Antibody Fv variants against a fungal TUDOR domain-containing protein

The target is the hypervirulence associated protein TUDOR domain-containing protein from Basidiomycota.

Target sequence: MPTDPQDLQKGDEVSWKWGAGHPKGEVKDVVEDKATITTKRGSEVTRDGSEEDPAVIVKTQNGSDGIKYAHELDGVNPSK

Starting antibody Fv: VH: QVQLQESGPGLVKPSQTLSLTCSFSGFSLGTKNRAIGWIRQPSGKGLEWLAYIHWNDNKNYNPSLKSRLTISKDTSKNQVSLKITSVTAADTAVYFCARARDNIFRYWGQGTLVTVSS VL: DIQMTQSTSSLSASVGDRVTITCRASQRIGDYVAWYQQKPGKAVKLLIYYATYMHSGVPSRFSGSGSGTDYTLTISSLQQEDFATYFCQQSKRRTPTFGQGTKLEIK

Here is the predicted structure of the unmutated complex.
Amino acid sequence: MPTDPQDLQKGDEVSWKWGAGHPKGEVKDVVEDKATITTKRGSEVTRDGSEEDPAVIVKTQNGSDGIKYAHELDGVNPSK
Amino acid sequence: QVQLQESGPGLVKPSQTLSLTCSFSGFSLGTKNRAIGWIRQPSGKGLEWLAYIHWNDNKNYNPSLKSRLTISKDTSKNQVSLKITSVTAADTAVYFCARARDNIFRYWGQGTLVTVSS
Amino acid sequence: DIQMTQSTSSLSASVGDRVTITCRASQRIGDYVAWYQQKPGKAVKLLIYYATYMHSGVPSRFSGSGSGTDYTLTISSLQQEDFATYFCQQSKRRTPTFGQGTKLEIK
């Protein structure tokens, strides 16, 4: 979990735990409200972000969109 | 609920200073990467961005209007103010304030009409 | 600096139509495009940001696309409440600029 979720910016590299791996992605947006993406399979995934725990839209390494709450992120590599 | 509301004088005489206030609720301007911007729209015309004020008190102004614009905030009142000096008929417009992040205006007020007339 | 051009100032359409509104940037802006809806007497609403992402509460019939300098807003099946003026905006620079607007009218 980042120290301050509002420090996240478009272009930051982030990671999270999923199964046995730690996938990475690039932040596309930080949303303090309901945010929705469409997966590669065509399903809609929604997260209801807040100021304290925003929804973070990511572009994964395989080029697909993902969405995570800020608390689900465990690595942040700022772009600047 | 995020809400923003503009207030202004309605009618201003040429050469005077136009003062506008954006009152907001449901959020703090102190949150990092948050900004309030002002946008105006003359009747039947498009949108023109005027200014931002950021959480850290950094300010950005439309370069074509910069000499006439002053933006400020009062964090204790949840208000942002815009002043436009030396107004003319060209400043007649509906004035909006909006909350922004990354130069995207995500939540808008309803707008307030200001008419510059003798 | 960066100019946004909506070459169509008004567009007539019927309920149920697929409507496409276009916007061109004077230089490459990547995905830094937002689209807004304006109805008389109402607050302006953000619809789409970063070219393709849907803002909270926006109906799924709205979508955005484009890259480089050419961008589109699409309404897949026009509804009565969609008659409004639509603006594109570049969000790449701290000096945001808007297209002139496209008014969508009942045919």

All structures and binding effects described here come from computation rather than measurement.

Step 1 combines heavy R101I and heavy R106H (each chain is numbered sequentially), and the variant ranks lower than the starting design. Both arginines lie in CDR-H3. Heavy Arg101 hydrogen-bonds to target Gln6 and the backbone of Leu8 and rests against Val30, while heavy Arg106 forms a salt bridge with target Asp29. The variant has no reliable pose, so its contacts are unknown. Isoleucine cannot make side-chain hydrogen bonds and histidine is mostly neutral, so either mutation could account for the decline.

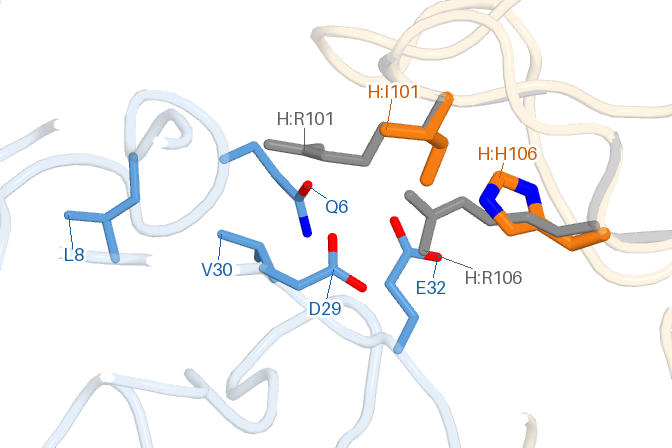
Heavy R101I and R106H are overlaid on the earlier pose, with old side chains in gray, new ones in orange, and target Gln6, Leu8, Asp29, Val30 and Glu32 in blue. Dashes in these pictures mark polar contacts in a single prediction; the description keeps to bonds found in a majority of the models.

In step 2, light Y50K is predicted to impair binding. Light Tyr50, in CDR-L2, lies against target Lys10 and Asp29. A lysine could in principle pair with the aspartate, but the variant cannot be placed on the target with confidence. The loss of a broad aromatic surface, or a new positive charge near target Lys10, may outweigh any such attraction.

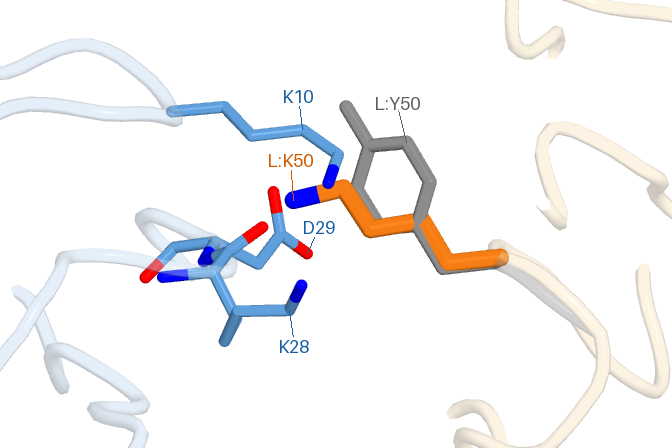
Light Y50K is overlaid on the earlier pose beside target Lys10, Lys28 and Asp29.

Step 3 introduces heavy R34Y, which ranks lower and leaves the starting design as the running best. Heavy Arg34, in CDR-H1, forms salt bridges with Glu32 and Glu51 in the target's loops. No dependable structure shows what tyrosine does in its place, but a neutral ring cannot balance these carboxylates, which is the likely cost.

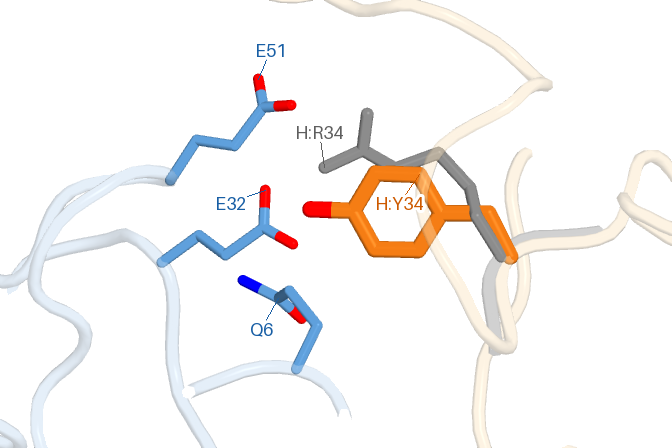
Heavy R34Y is overlaid on the earlier pose beside target Gln6, Glu32 and Glu51.

Heavy T31R, in step 4, is predicted to improve binding. The original CDR-H1 threonine touches target Gln6 and Glu51 and hydrogen-bonds to the latter. Arginine stays against both residues and forms salt bridges with target Asp4, Glu51 and Glu52. Elsewhere, heavy Asn33 comes into contact with target Gln9, and light Tyr32 gains a hydrogen bond to target Lys10. A long, positively charged side chain appears to suit this acidic patch, and the variant becomes the running best.

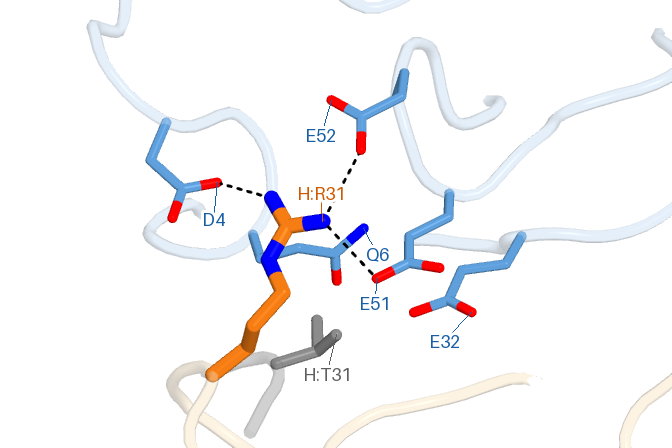
Heavy T31R is shown with target Asp4, Gln6, Glu32, Glu51 and Glu52.

With light P96A in step 5, the design ranks about level with the running best. Neither proline nor alanine makes a lasting contact with the target from this CDR-L3 position, which fits the neutral result. Heavy Asn33 loses its contact with target Gln9 at no evident cost. The mutation is not carried forward.

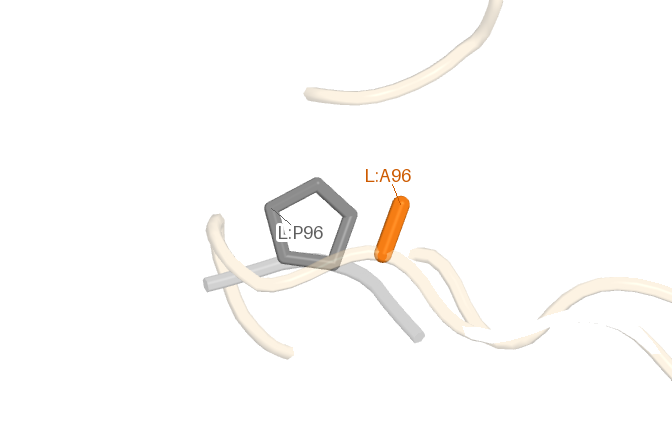
Light P96A is shown with no target residue near enough to be drawn.

Step 6 pairs heavy R34Y with light S56G and ranks far lower than the running best. Heavy Arg34 bridges to target Glu32 and Glu51 and also lies against Glu51. Light Ser56, in CDR-L2, hydrogen-bonds to target Asp33 and contacts both Asp33 and Lys34. The mutations remove the arginine's charge and the serine's hydroxyl, and the resulting pose is uncertain. The drop exceeds that for heavy R34Y alone, but the parent design has changed since step 3, so the difference cannot be assigned cleanly to the glycine.

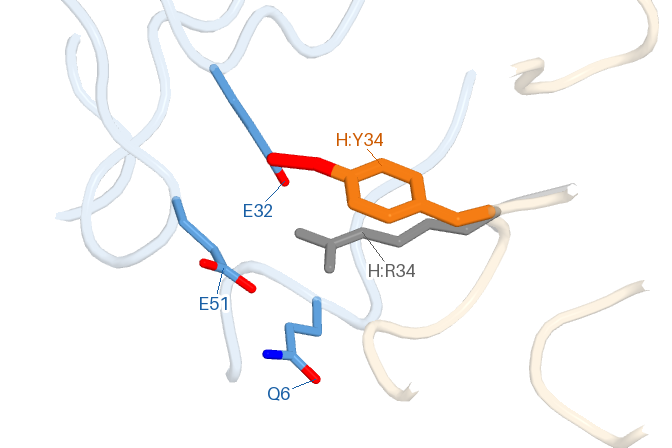
Heavy R34Y is shown with target Gln6, Glu32 and Glu51.

In step 7, heavy N33H is predicted to improve binding greatly, and it joins heavy T31R in the running best. Like asparagine, histidine at this CDR-H1 position hydrogen-bonds to the backbone of target Gln6 and leans on Gln9, so its own contacts do not explain the gain.

The differences appear in its neighbours. Heavy Lys32 gains a backbone hydrogen bond to target Gln6 and shifts its packing from Asp7 to Gln6, both helical residues. Heavy Arg31 gives up its salt bridges with target Asp4 and Glu52 and forms one with Glu32. One reading is that the larger, flat imidazole seats the loop more favorably while preserving the polar contact.

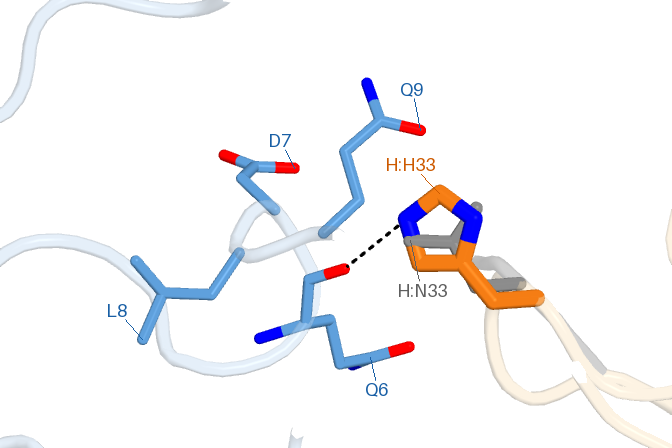
Heavy N33H is shown with target Gln6, Asp7, Leu8 and Gln9.

Step 8, heavy D102T, ranks far lower than the running best. Heavy Asp102, in CDR-H3, sits close to the like charge of target Asp29, so a neutral threonine might be expected to relieve repulsion. Instead, the variant yields no trustworthy pose, and the target contacts do not account for the result. The aspartate may help to shape its own arginine-rich loop, although that is conjecture.

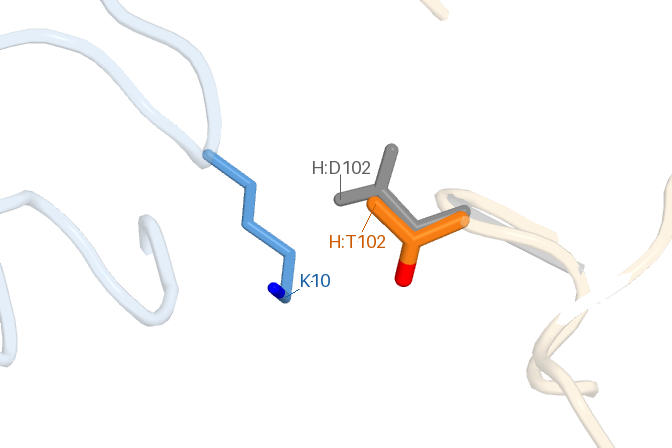
Heavy D102T is overlaid on the earlier pose beside target Lys10.

Light Y49N, in step 9, is predicted to impair binding severely. Although it is a framework residue, light Tyr49 both hydrogen-bonds to target Asp29 and presses against it. How the variant meets the target is unresolved. Asparagine can also donate hydrogen bonds, but it is probably too short to reach the same partner, and it has no ring to supply the packing.

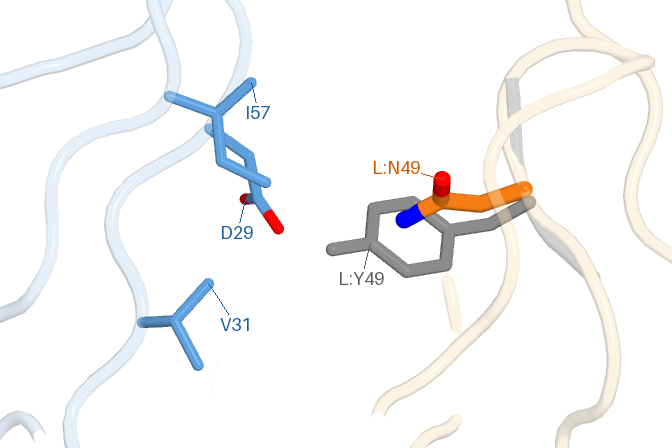
Light Y49N is overlaid on the earlier pose beside target Asp29, Val31 and Ile57.

Step 10 makes the mutation heavy H33L, and the design ranks far lower. Leucine retains the histidine's contact with target Gln9 but loses its hydrogen bond to the Gln6 backbone. The backbone hydrogen bond between heavy Lys32 and target Gln6 also disappears. Of the three residues tried here, only histidine is accompanied by that neighbouring bond. This suggests that the position benefits from polarity and ring shape together, since neither the polar asparagine nor the similarly sized leucine matches histidine.

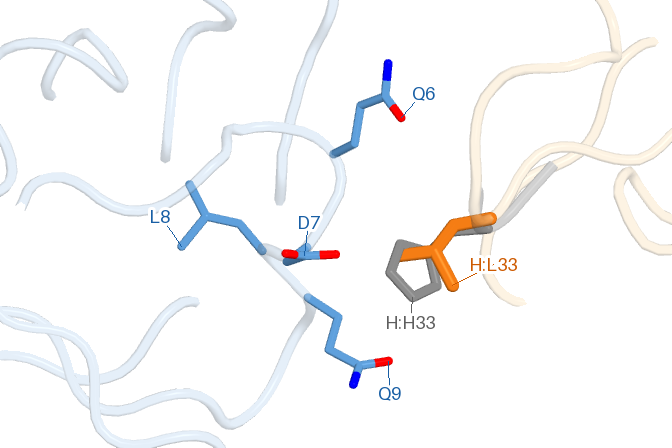
Heavy H33L is shown with target Gln6, Asp7, Leu8 and Gln9.

In step 11, heavy R101S and light Y32H together are predicted to impair binding sharply. In the running best, heavy Arg101 hydrogen-bonds to the backbone of target Leu8 and lies along Val30, while light Tyr32, in CDR-L1, rests on target Lys10. The variant's pose is too uncertain to assign new contacts. Serine lacks the reach of arginine, and histidine offers the lysine a smaller ring, but the effects of the two mutations cannot be separated.

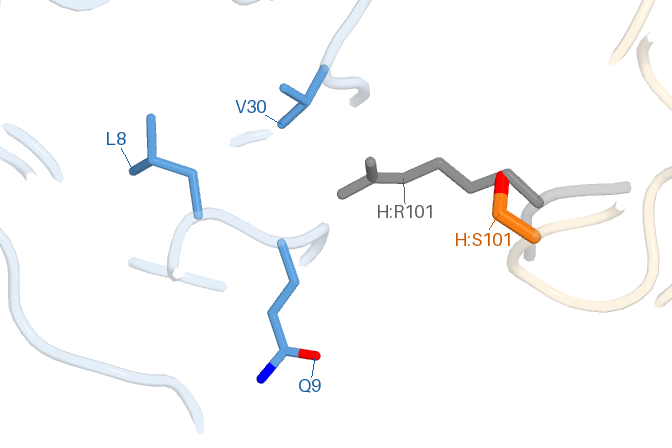
Heavy R101S is shown with target Leu8, Gln9 and Val30.

Heavy R31L, the mutation in step 12, ranks far lower than the running best. Leucine still contacts target Gln6 and Glu51, but it loses the arginine's salt bridge with Glu32 and hydrogen bond to the Glu51 backbone. The losses extend along CDR-H1, where heavy Lys32 no longer makes its backbone hydrogen bond to target Gln6 and heavy Arg34 no longer bridges to target Glu51. Nonpolar packing alone seems insufficient on this acidic surface.

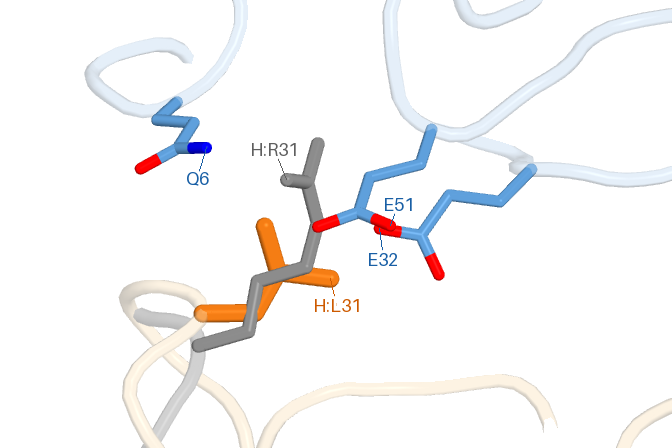
Heavy R31L is shown with target Gln6, Glu32 and Glu51.

At the same position, heavy R31K in step 13 ranks lower than the running best. Lysine preserves the packing against target Gln6 and Glu51 and forms a salt bridge with Glu51, but lacks the bridge to Glu32 and the bond to the Glu51 backbone. Retaining the charge plausibly explains why it costs less than leucine. Arginine's advantage may come from its broad guanidinium group, which can engage several acceptors over a wider span.

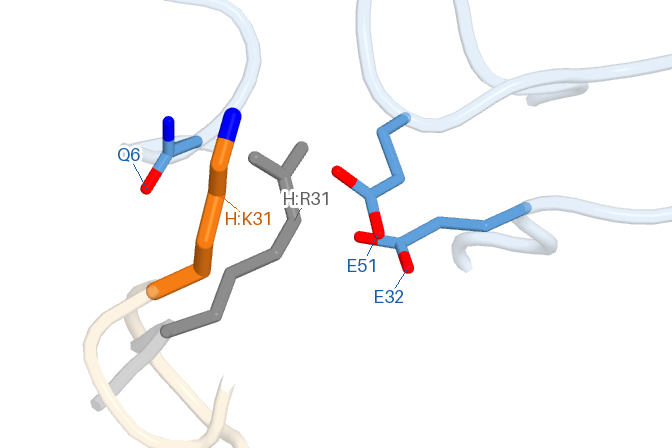
Heavy R31K is shown with target Gln6, Glu32 and Glu51.

Step 14 introduces heavy R101W, which is predicted to impair binding greatly. No reliable pose shows whether anything replaces the arginine's hydrogen bond to the target Leu8 backbone or its contact with Val30. Tryptophan offers ample surface, but its rigid, uncharged ring may fit poorly where a flexible side chain reaches to the backbone. This single mutation shows that heavy position 101 is sensitive in itself, which steps 1 and 11 could only suggest.

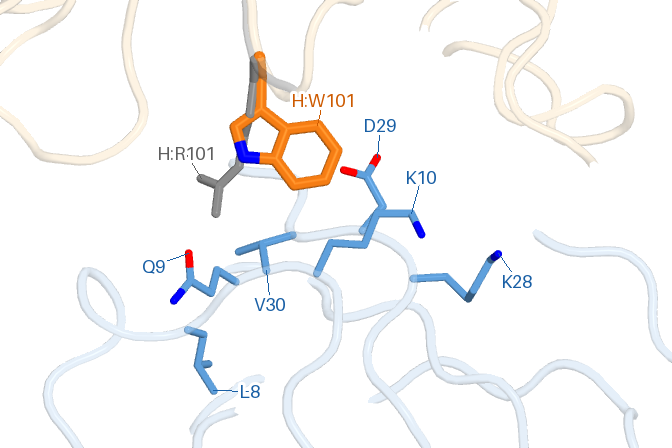
Heavy R101W is overlaid on the earlier pose beside target Leu8, Gln9, Lys10, Lys28, Asp29 and Val30.

Step 15 combines light Y53L with light R93T and ranks higher, so both mutations are carried forward. Light Tyr53, in CDR-L2, contacts target Ile57 and Asp65 and hydrogen-bonds to Asp65. Leucine gives up Asp65 and sits against target Ile57 and Lys28, strand residues whose aliphatic portions may suit it. At light position 93, in CDR-L3, neither arginine nor threonine touches the target consistently.

Elsewhere, light Asp31 switches its salt bridge from target Lys28 to Lys10, light Tyr50 regains contact with target Asp29, and heavy Arg99 loses its salt bridge with target Glu32. Leucine's place in the interface makes it a plausible contributor, but neither mutation is tested alone, so the gain belongs to the pair.

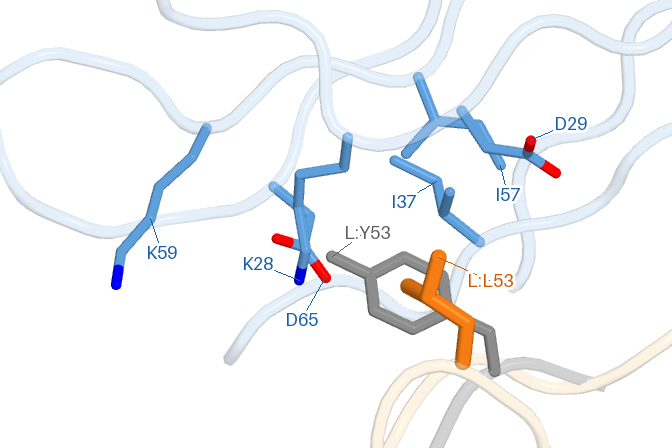
Light Y53L is shown with target Lys28, Asp29, Ile37, Ile57, Lys59 and Asp65.

The best design overall carries heavy T31R, heavy N33H, light Y53L and light R93T. It ranks far higher than the starting design, and its interface is predicted with confidence.

Final sequence: VH: QVQLQESGPGLVKPSQTLSLTCSFSGFSLGRKHRAIGWIRQPSGKGLEWLAYIHWNDNKNYNPSLKSRLTISKDTSKNQVSLKITSVTAADTAVYFCARARDNIFRYWGQGTLVTVSS VL: DIQMTQSTSSLSASVGDRVTITCRASQRIGDYVAWYQQKPGKAVKLLIYYATLMHSGVPSRFSGSGSGTDYTLTISSLQQEDFATYFCQQSKTRTPTFGQGTKLEIK

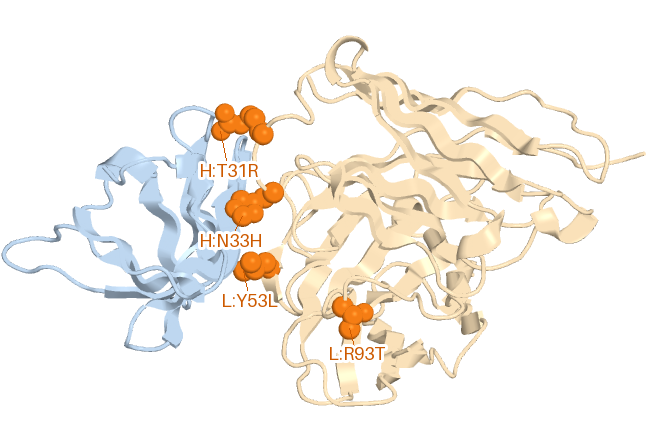
The whole final complex is shown with the target in pale blue, the binder in pale orange, and side chains that differ from the start as orange spheres.

The predictions favor a binder that meets this target's acidic residues with heavy-chain arginines. Heavy Arg31 and Arg34 engage target Glu32 and Glu51, and at position 31 arginine outranks threonine, lysine and leucine. Hydrogen bonds to the target backbone are favored as well, with histidine preferred at heavy position 33 beside target Gln6, and arginine at heavy position 101 beside target Leu8. Heavy Arg106, which pairs with target Asp29, appears worth retaining, as do light Tyr32 and Ser56, although each is changed only alongside another mutation.

On the light chain, the predictions favor tyrosines at positions 49 and 50, around target Asp29 and Lys10. They also accommodate leucine at light position 53 against target Lys28 and Ile57, at least together with light Thr93. They disfavor removing the positive charges facing target Glu32 and Glu51, placing leucine at heavy position 31 or 33, and replacing the rings at light positions 49 and 50 with non-aromatic polar side chains. They also favor keeping heavy Asp102 over threonine, despite the like charge nearby on the target.